Designing a minibinder against a flavoprotein domain-containing protein

The target is a flavoprotein domain-containing protein from Alphaproteobacteria.

Target sequence: MVKNSKDKYWAWALTGSGHFFDECIDIISGLNRVDIFVSQAAEEVLRMYKKNNSLPGESRIFRDNTASAVPVGRFYQGIYHTLVMAPISSNTVAKCVYGISDNLATNVFAQAGKCRTYSICFACDTAPELESMAPKGMVKVFPRKIDLTNVKKLEKFKQTKVVDSMNGLKQEIEKREIWLKKFYS

Starting binder: HEHFTPEDRAILRPLLREFARGFLAAAAKLKVDIQDPDVLNVMGGLLYARLAPRDGSERFEAILLSARTEVINRVADADSEEEALRILRDIAQ

The predicted pose of the binder on its target:
Amino acid sequence: MVKNSKDKYWAWALTGSGHFFDECIDIISGLNRVDIFVSQAAEEVLRMYKKNNSLPGESRIFRDNTASAVPVGRFYQGIYHTLVMAPISSNTVAKCVYGISDNLATNVFAQAGKCRTYSICFACDTAPELESMAPKGMVKVFPRKIDLTNVKKLEKFKQTKVVDSMNGLKQEIEKREIWLKKFYS
Amino acid sequence: HEHFTPEDRAILRPLLREFARGFLAAAAKLKVDIQDPDVLNVMGGLLYARLAPRDGSERFEAILLSARTEVINRVADADSEEEALRILRDIAQ
């Protein structure tokens, strides 16, 4: 049975509870048909958000302590047109580039790659705007050379776009929405 | 496929044919670039869903996923769409 874009979802791997978390939730709240793959750290914050807000459509939330085979099998069935990995740490980037699938987010990335699901990754630990967020008088922490190298490796993955800012993330999502309307027309 | 027994390969071969036939049918009907990664994602998912049994074994599903992956990779890695179609016709025999 051929399905149209109305039956397709965004997949969003939402990790951490740091600076970019609230901005990512704001983007999610504006999307139609999104499933959220949430880390344990992000789970409480998302639960509180849901008390005051509705998530779009028939969105589902998959937790890191759920049997992993069920959530990622949805990629093989073609449910997801796009994966957003945002925000992700340098450690998560390293796992993705080395093919380590030891948690929900990295497992989701691996399965999306096998399925050619378009992936947008926000590597937040190497984002230039992180430096401007440091309190005045604090020592700035620069990314390690290996962290920058791993981002460059991630950029070379098939069907993968890496962004380094919240504005870059918003722009890629908008481009994807435009593409989706054309692709399914 | 280094990890598959001869028995697994006997299951794999017909599944490779089914995926190849599916991609060929889509190419003929829809006039799409079958090397487009988004076409591969969508068609791969539809064909997987059609071929997957409701109560299939984990072993069968692993072989089915392997068939899906092999066909997608061979199409994506072909030098041109014309070569990709030739590869698909060869697999579909």

All structures and binding effects described here are computed, not measured.

Q: The binder's Thr69, in helix 3, makes no steady contact with the target. Should I expect T69L to leave binding intact, or change it?

A: Change it, much for the worse, the prediction says. The mutant has no reliable bound pose, so contacts cannot explain the loss. The starting design remains the incumbent.

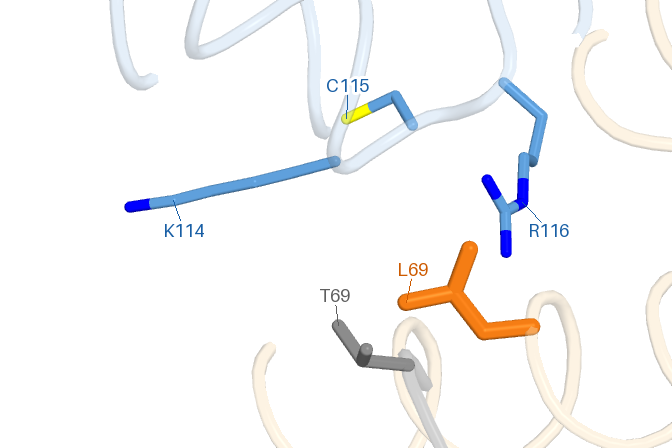
T69L near the target's Lys114, Cys115 and Arg116, with the old side chain gray, the new one orange and target residues blue. In every panel, a dashed line is a polar contact in that particular model; the text goes by what most predictions agree on, which may be fewer bonds.

Q: Leu65, also in helix 3, rests against the target's Tyr76. Judge the L65M mutant: does predicted binding drop?

A: No, it climbs, and L65M becomes the incumbent. Met65 keeps the Tyr76 contact, and the binder's Arg68 now packs against that ring too. Flexible methionine may let both side chains settle around it.

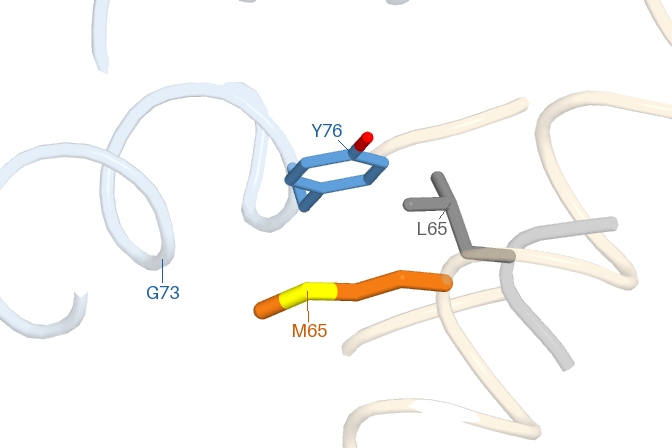
L65M with the target's Gly73 and Tyr76.

Q: Val42, in the binder's helix 2, touches the target's Phe183. Does V42L make a better or a worse binder?

A: Neither; predicted binding stays comparable, and the incumbent stands. Leu42 still meets Phe183, and the binder's Asn41 gains contact with the target's Thr117. Either hydrophobic side chain seems to suit the ring.

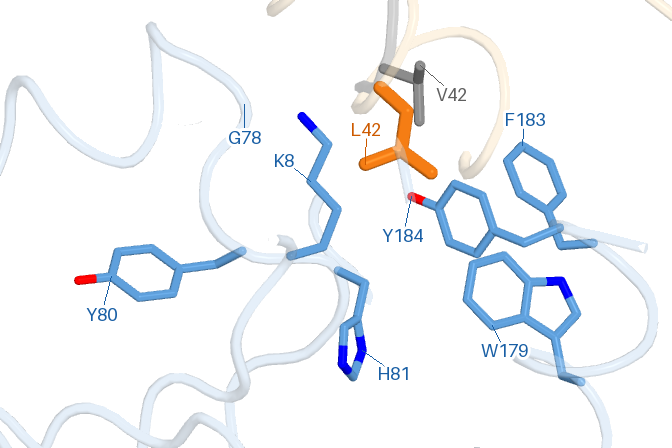
V42L among target residues including His81, Trp179, Phe183 and Tyr184.

Q: Asp38, in helix 2, forms a salt bridge with the target's Arg176, hydrogen-bonds to Gln159 and lies against Trp179 and Phe183. I only have budget for mutants that improve binding. Does D38Y qualify?

A: It doesn't; predicted binding falls sharply, and no dependable pose emerges. Tyrosine removes the charge paired with Arg176 and is probably too bulky here.

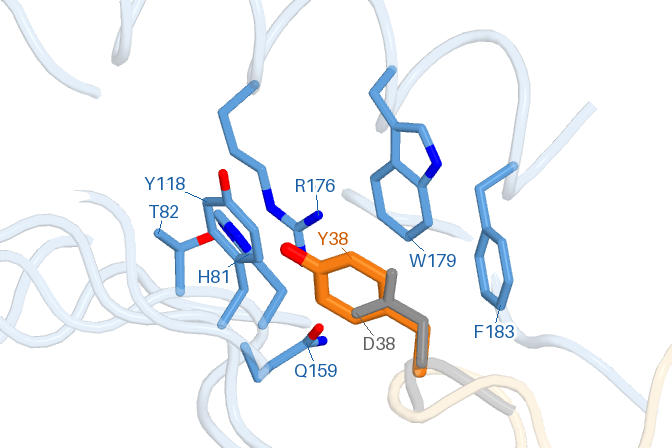
D38Y laid onto the earlier design's pose, near the target's Gln159, Arg176, Trp179 and Phe183.

Q: The incumbent's Arg68, in helix 3, hydrogen-bonds to the backbone of the target's Tyr76 and packs against Tyr76 and Cys115. In which direction does R68L push binding?

A: Steeply downward in the prediction, leaving the binder's placement uncertain. Leucine's side chain cannot donate a hydrogen bond, which may be the cause.

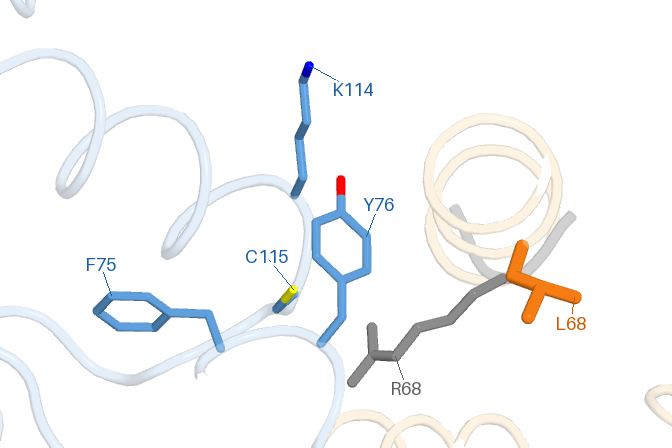
R68L laid onto the earlier design's pose, near the target's Tyr76 and Cys115.

Q: Ile72, in helix 3, leans on the target's Arg116. Should I expect I72V to leave binding intact, or change it?

A: Leave it intact, as modelled, so isoleucine stays. Val72 still reaches Arg116, suggesting that isoleucine's extra carbon adds little.

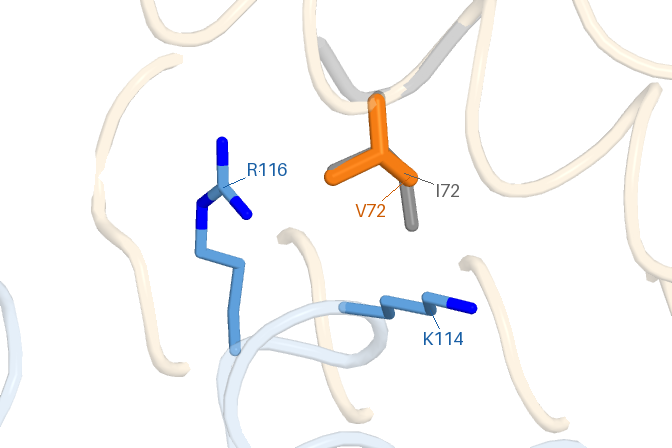
I72V with the target's Lys114 and Arg116.

Q: Back to Arg68, which sits against the target's Tyr76 and Cys115. Judge the R68Y mutant: does binding drop?

A: Yes, predicted binding drops heavily, with no trustworthy pose. Tyrosine can donate a hydrogen bond, but its rigid ring probably cannot deliver one where arginine does.

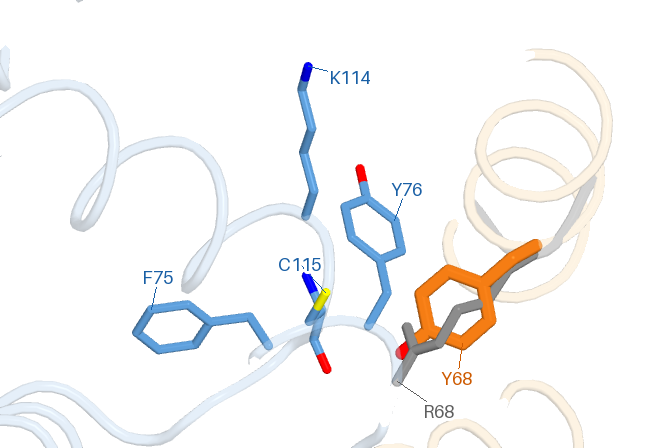
R68Y laid onto the earlier design's pose, beside the target's Phe75, Tyr76 and Cys115.

Q: Could you assess whether R68F, replacing that same arginine beside the target's Tyr76, makes a better or a worse binder?

A: A far worse one, by prediction, again without a settled pose. A nonpolar ring apparently cannot substitute for arginine's charged, hydrogen-bonding tip.

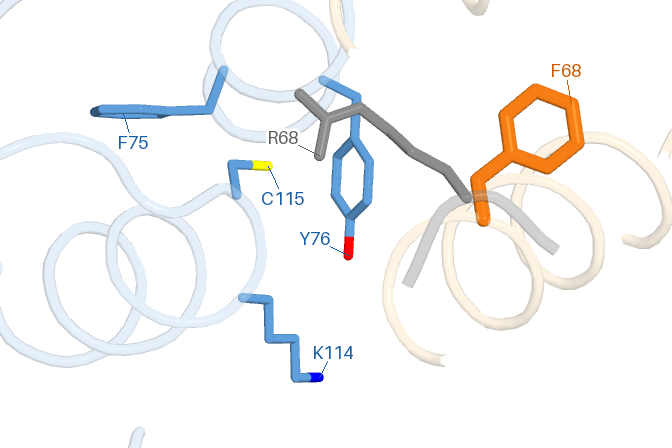
R68F laid onto the earlier design's pose, near the target's Tyr76, Lys114 and Cys115.

Q: D38Q replaces the aspartate paired with the target's Arg176 and Gln159. If I can only afford improvements, does it qualify?

A: It doesn't; predicted binding goes down, and Asp38 stays. Gln38 still touches Trp179 and Phe183, but the Arg176 salt bridge becomes a simple hydrogen bond and the Gln159 bond disappears. The binder's Asn41 also switches its backbone partner on the target from Tyr80 to Cys115. Taken with D38Y, this suggests that the site prefers a short, negatively charged side chain.

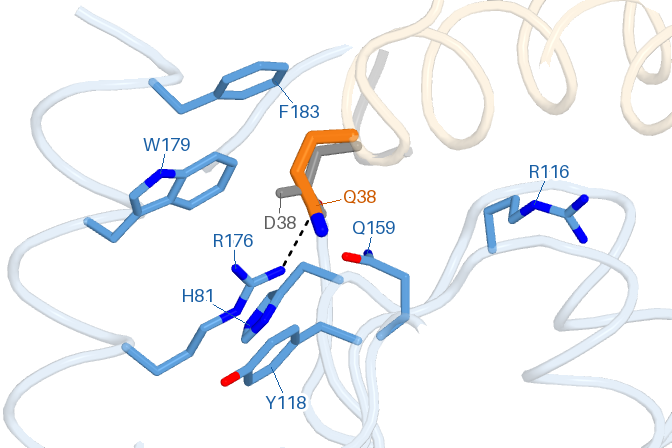
D38Q with target residues including Gln159, Arg176, Trp179 and Phe183.

Q: In which direction does R68M push binding, given that Arg68 both packs against the target's Tyr76 and bonds to its backbone?

A: Far downward, the model says, and it finds no convincing pose. Methionine mimics arginine's flexible stem but lacks its tip. Every replacement tried here loses that guanidinium group, the likeliest common cause.

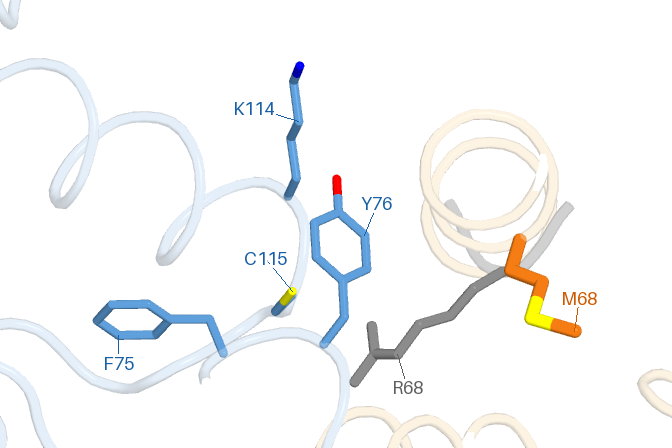
R68M laid onto the earlier design's pose, next to the target's Tyr76 and Cys115.

Q: Leu46, in helix 2, only grazes the target's Met1. Should I expect L46Y to leave binding intact, or change it?

A: Change it, for the better, according to the prediction, and L65M/L46Y is the new incumbent. Tyr46 packs against Met1. That contact may help, as may having a more polar side chain at the edge of the interface.

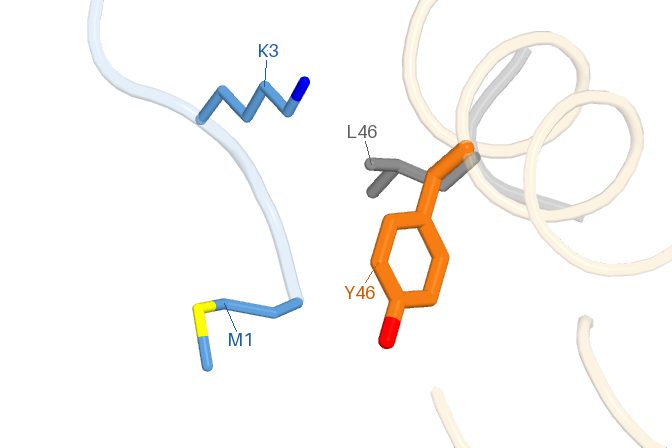
L46Y with the target's Met1 and Lys3.

Q: Tyr46 now rests on the target's Met1. Judge the Y46E mutant: does predicted binding drop?

A: No, it climbs, and Glu46 is carried forward. It only brushes the target's Met1, Lys3 and Gln77, so packing on Met1 seems dispensable. Elsewhere, the binder's Asp38 gains a hydrogen bond to Trp179 while losing contact with Phe183, and its Asn41 packs against and hydrogen-bonds to Thr117. Polarity could explain both gains at position 46, and a negative charge may suit nearby Lys3, though no salt bridge appears.

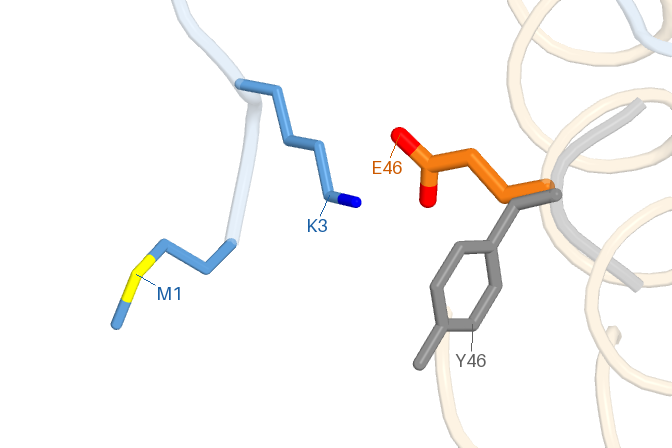
Y46E with the target's Met1 and Lys3.

Q: In this incumbent, Thr69 lightly touches the target's Tyr76 and Lys114. Does T69L now make a better or a worse binder?

A: A worse one in the prediction, so threonine stays. Leu69 packs against both residues, so the added contact does not account for the result. Leucine loses in both backgrounds, hinting that a small or polar residue fits better.

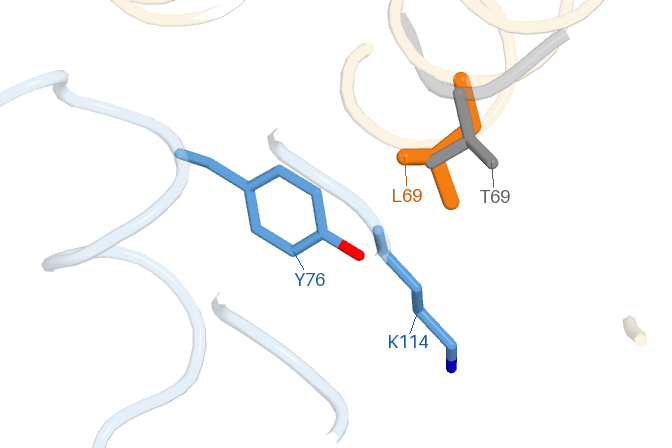
T69L with the target's Tyr76 and Lys114.

Q: Leu30, in the binder's helix 1, skims the target's Met1 and Val2. My budget covers only improvements. Does L30E qualify?

A: It doesn't; predicted binding is flat, and the incumbent holds. Glu30 keeps only a faint contact with Met1, so this position probably contributes little.

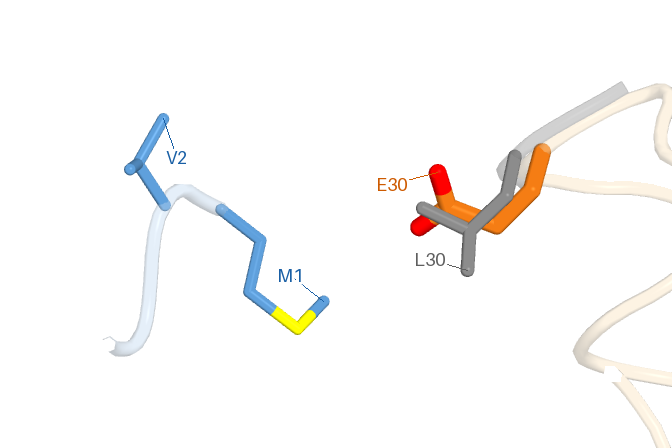
L30E with the target's Met1 and Val2.

Q: Val42 still packs against the target's Phe183. With Glu46 in place, in which direction does V42L push binding?

A: Nowhere; predicted binding stays put, and valine is kept. Leu42 reaches the target's Lys8, His81 and Tyr184 as well as Phe183. However, the binder loses Asp38's hydrogen bond to Trp179 and Leu40's contact with Arg116, so gains and losses may cancel.

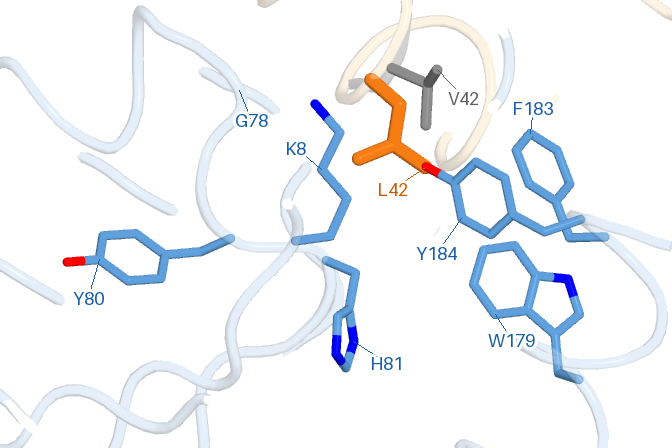
V42L with target residues including Lys8, His81, Phe183 and Tyr184.

The best design overall carries L46E/L65M. It is predicted to bind far better than the start, with a confidently modelled interface.

Final binder: HEHFTPEDRAILRPLLREFARGFLAAAAKLKVDIQDPDVLNVMGGELYARLAPRDGSERFEAILMSARTEVINRVADADSEEEALRILRDIAQ

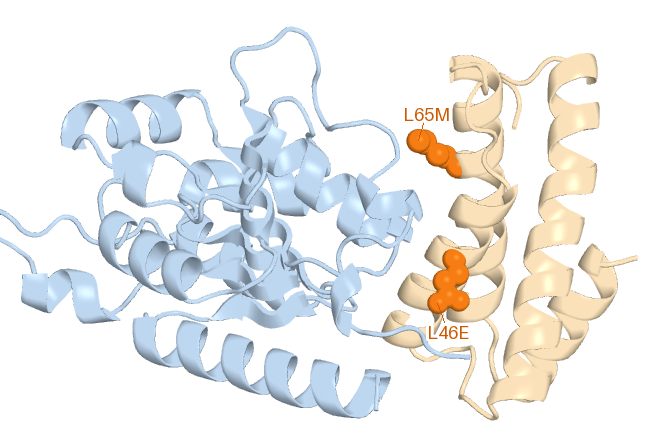
The final complex, with the target pale blue, the binder pale orange and the side chains that differ from the start as orange spheres.

Q: What does this target want from a binder?

A: The predictions favor two charged anchors. Binder position 38 suits aspartate, which pairs with the target's Arg176 and hydrogen-bonds to Gln159 and Trp179. Position 68 suits arginine, which bonds to the target's Tyr76 backbone and packs against Tyr76 and Cys115.

Around these, they favor methionine over leucine at 65, against the target's Val72 and Tyr76, and glutamate over tyrosine or leucine at 46. Valine or leucine serves at 42, against the target's Phe183, and isoleucine or valine at 72, against its Arg116. Position 30 tolerates leucine or glutamate.

The binder's Asn41 and Asn73 add hydrogen bonds, and Pro37, Val39, Leu40 and Tyr48 add packing, but none of these is tested by substitution.

The predictions argue against hydrophobic or aromatic replacements for Arg68, tyrosine or glutamine at 38, and leucine at 69. Extra packing alone is no guarantee of better predicted binding.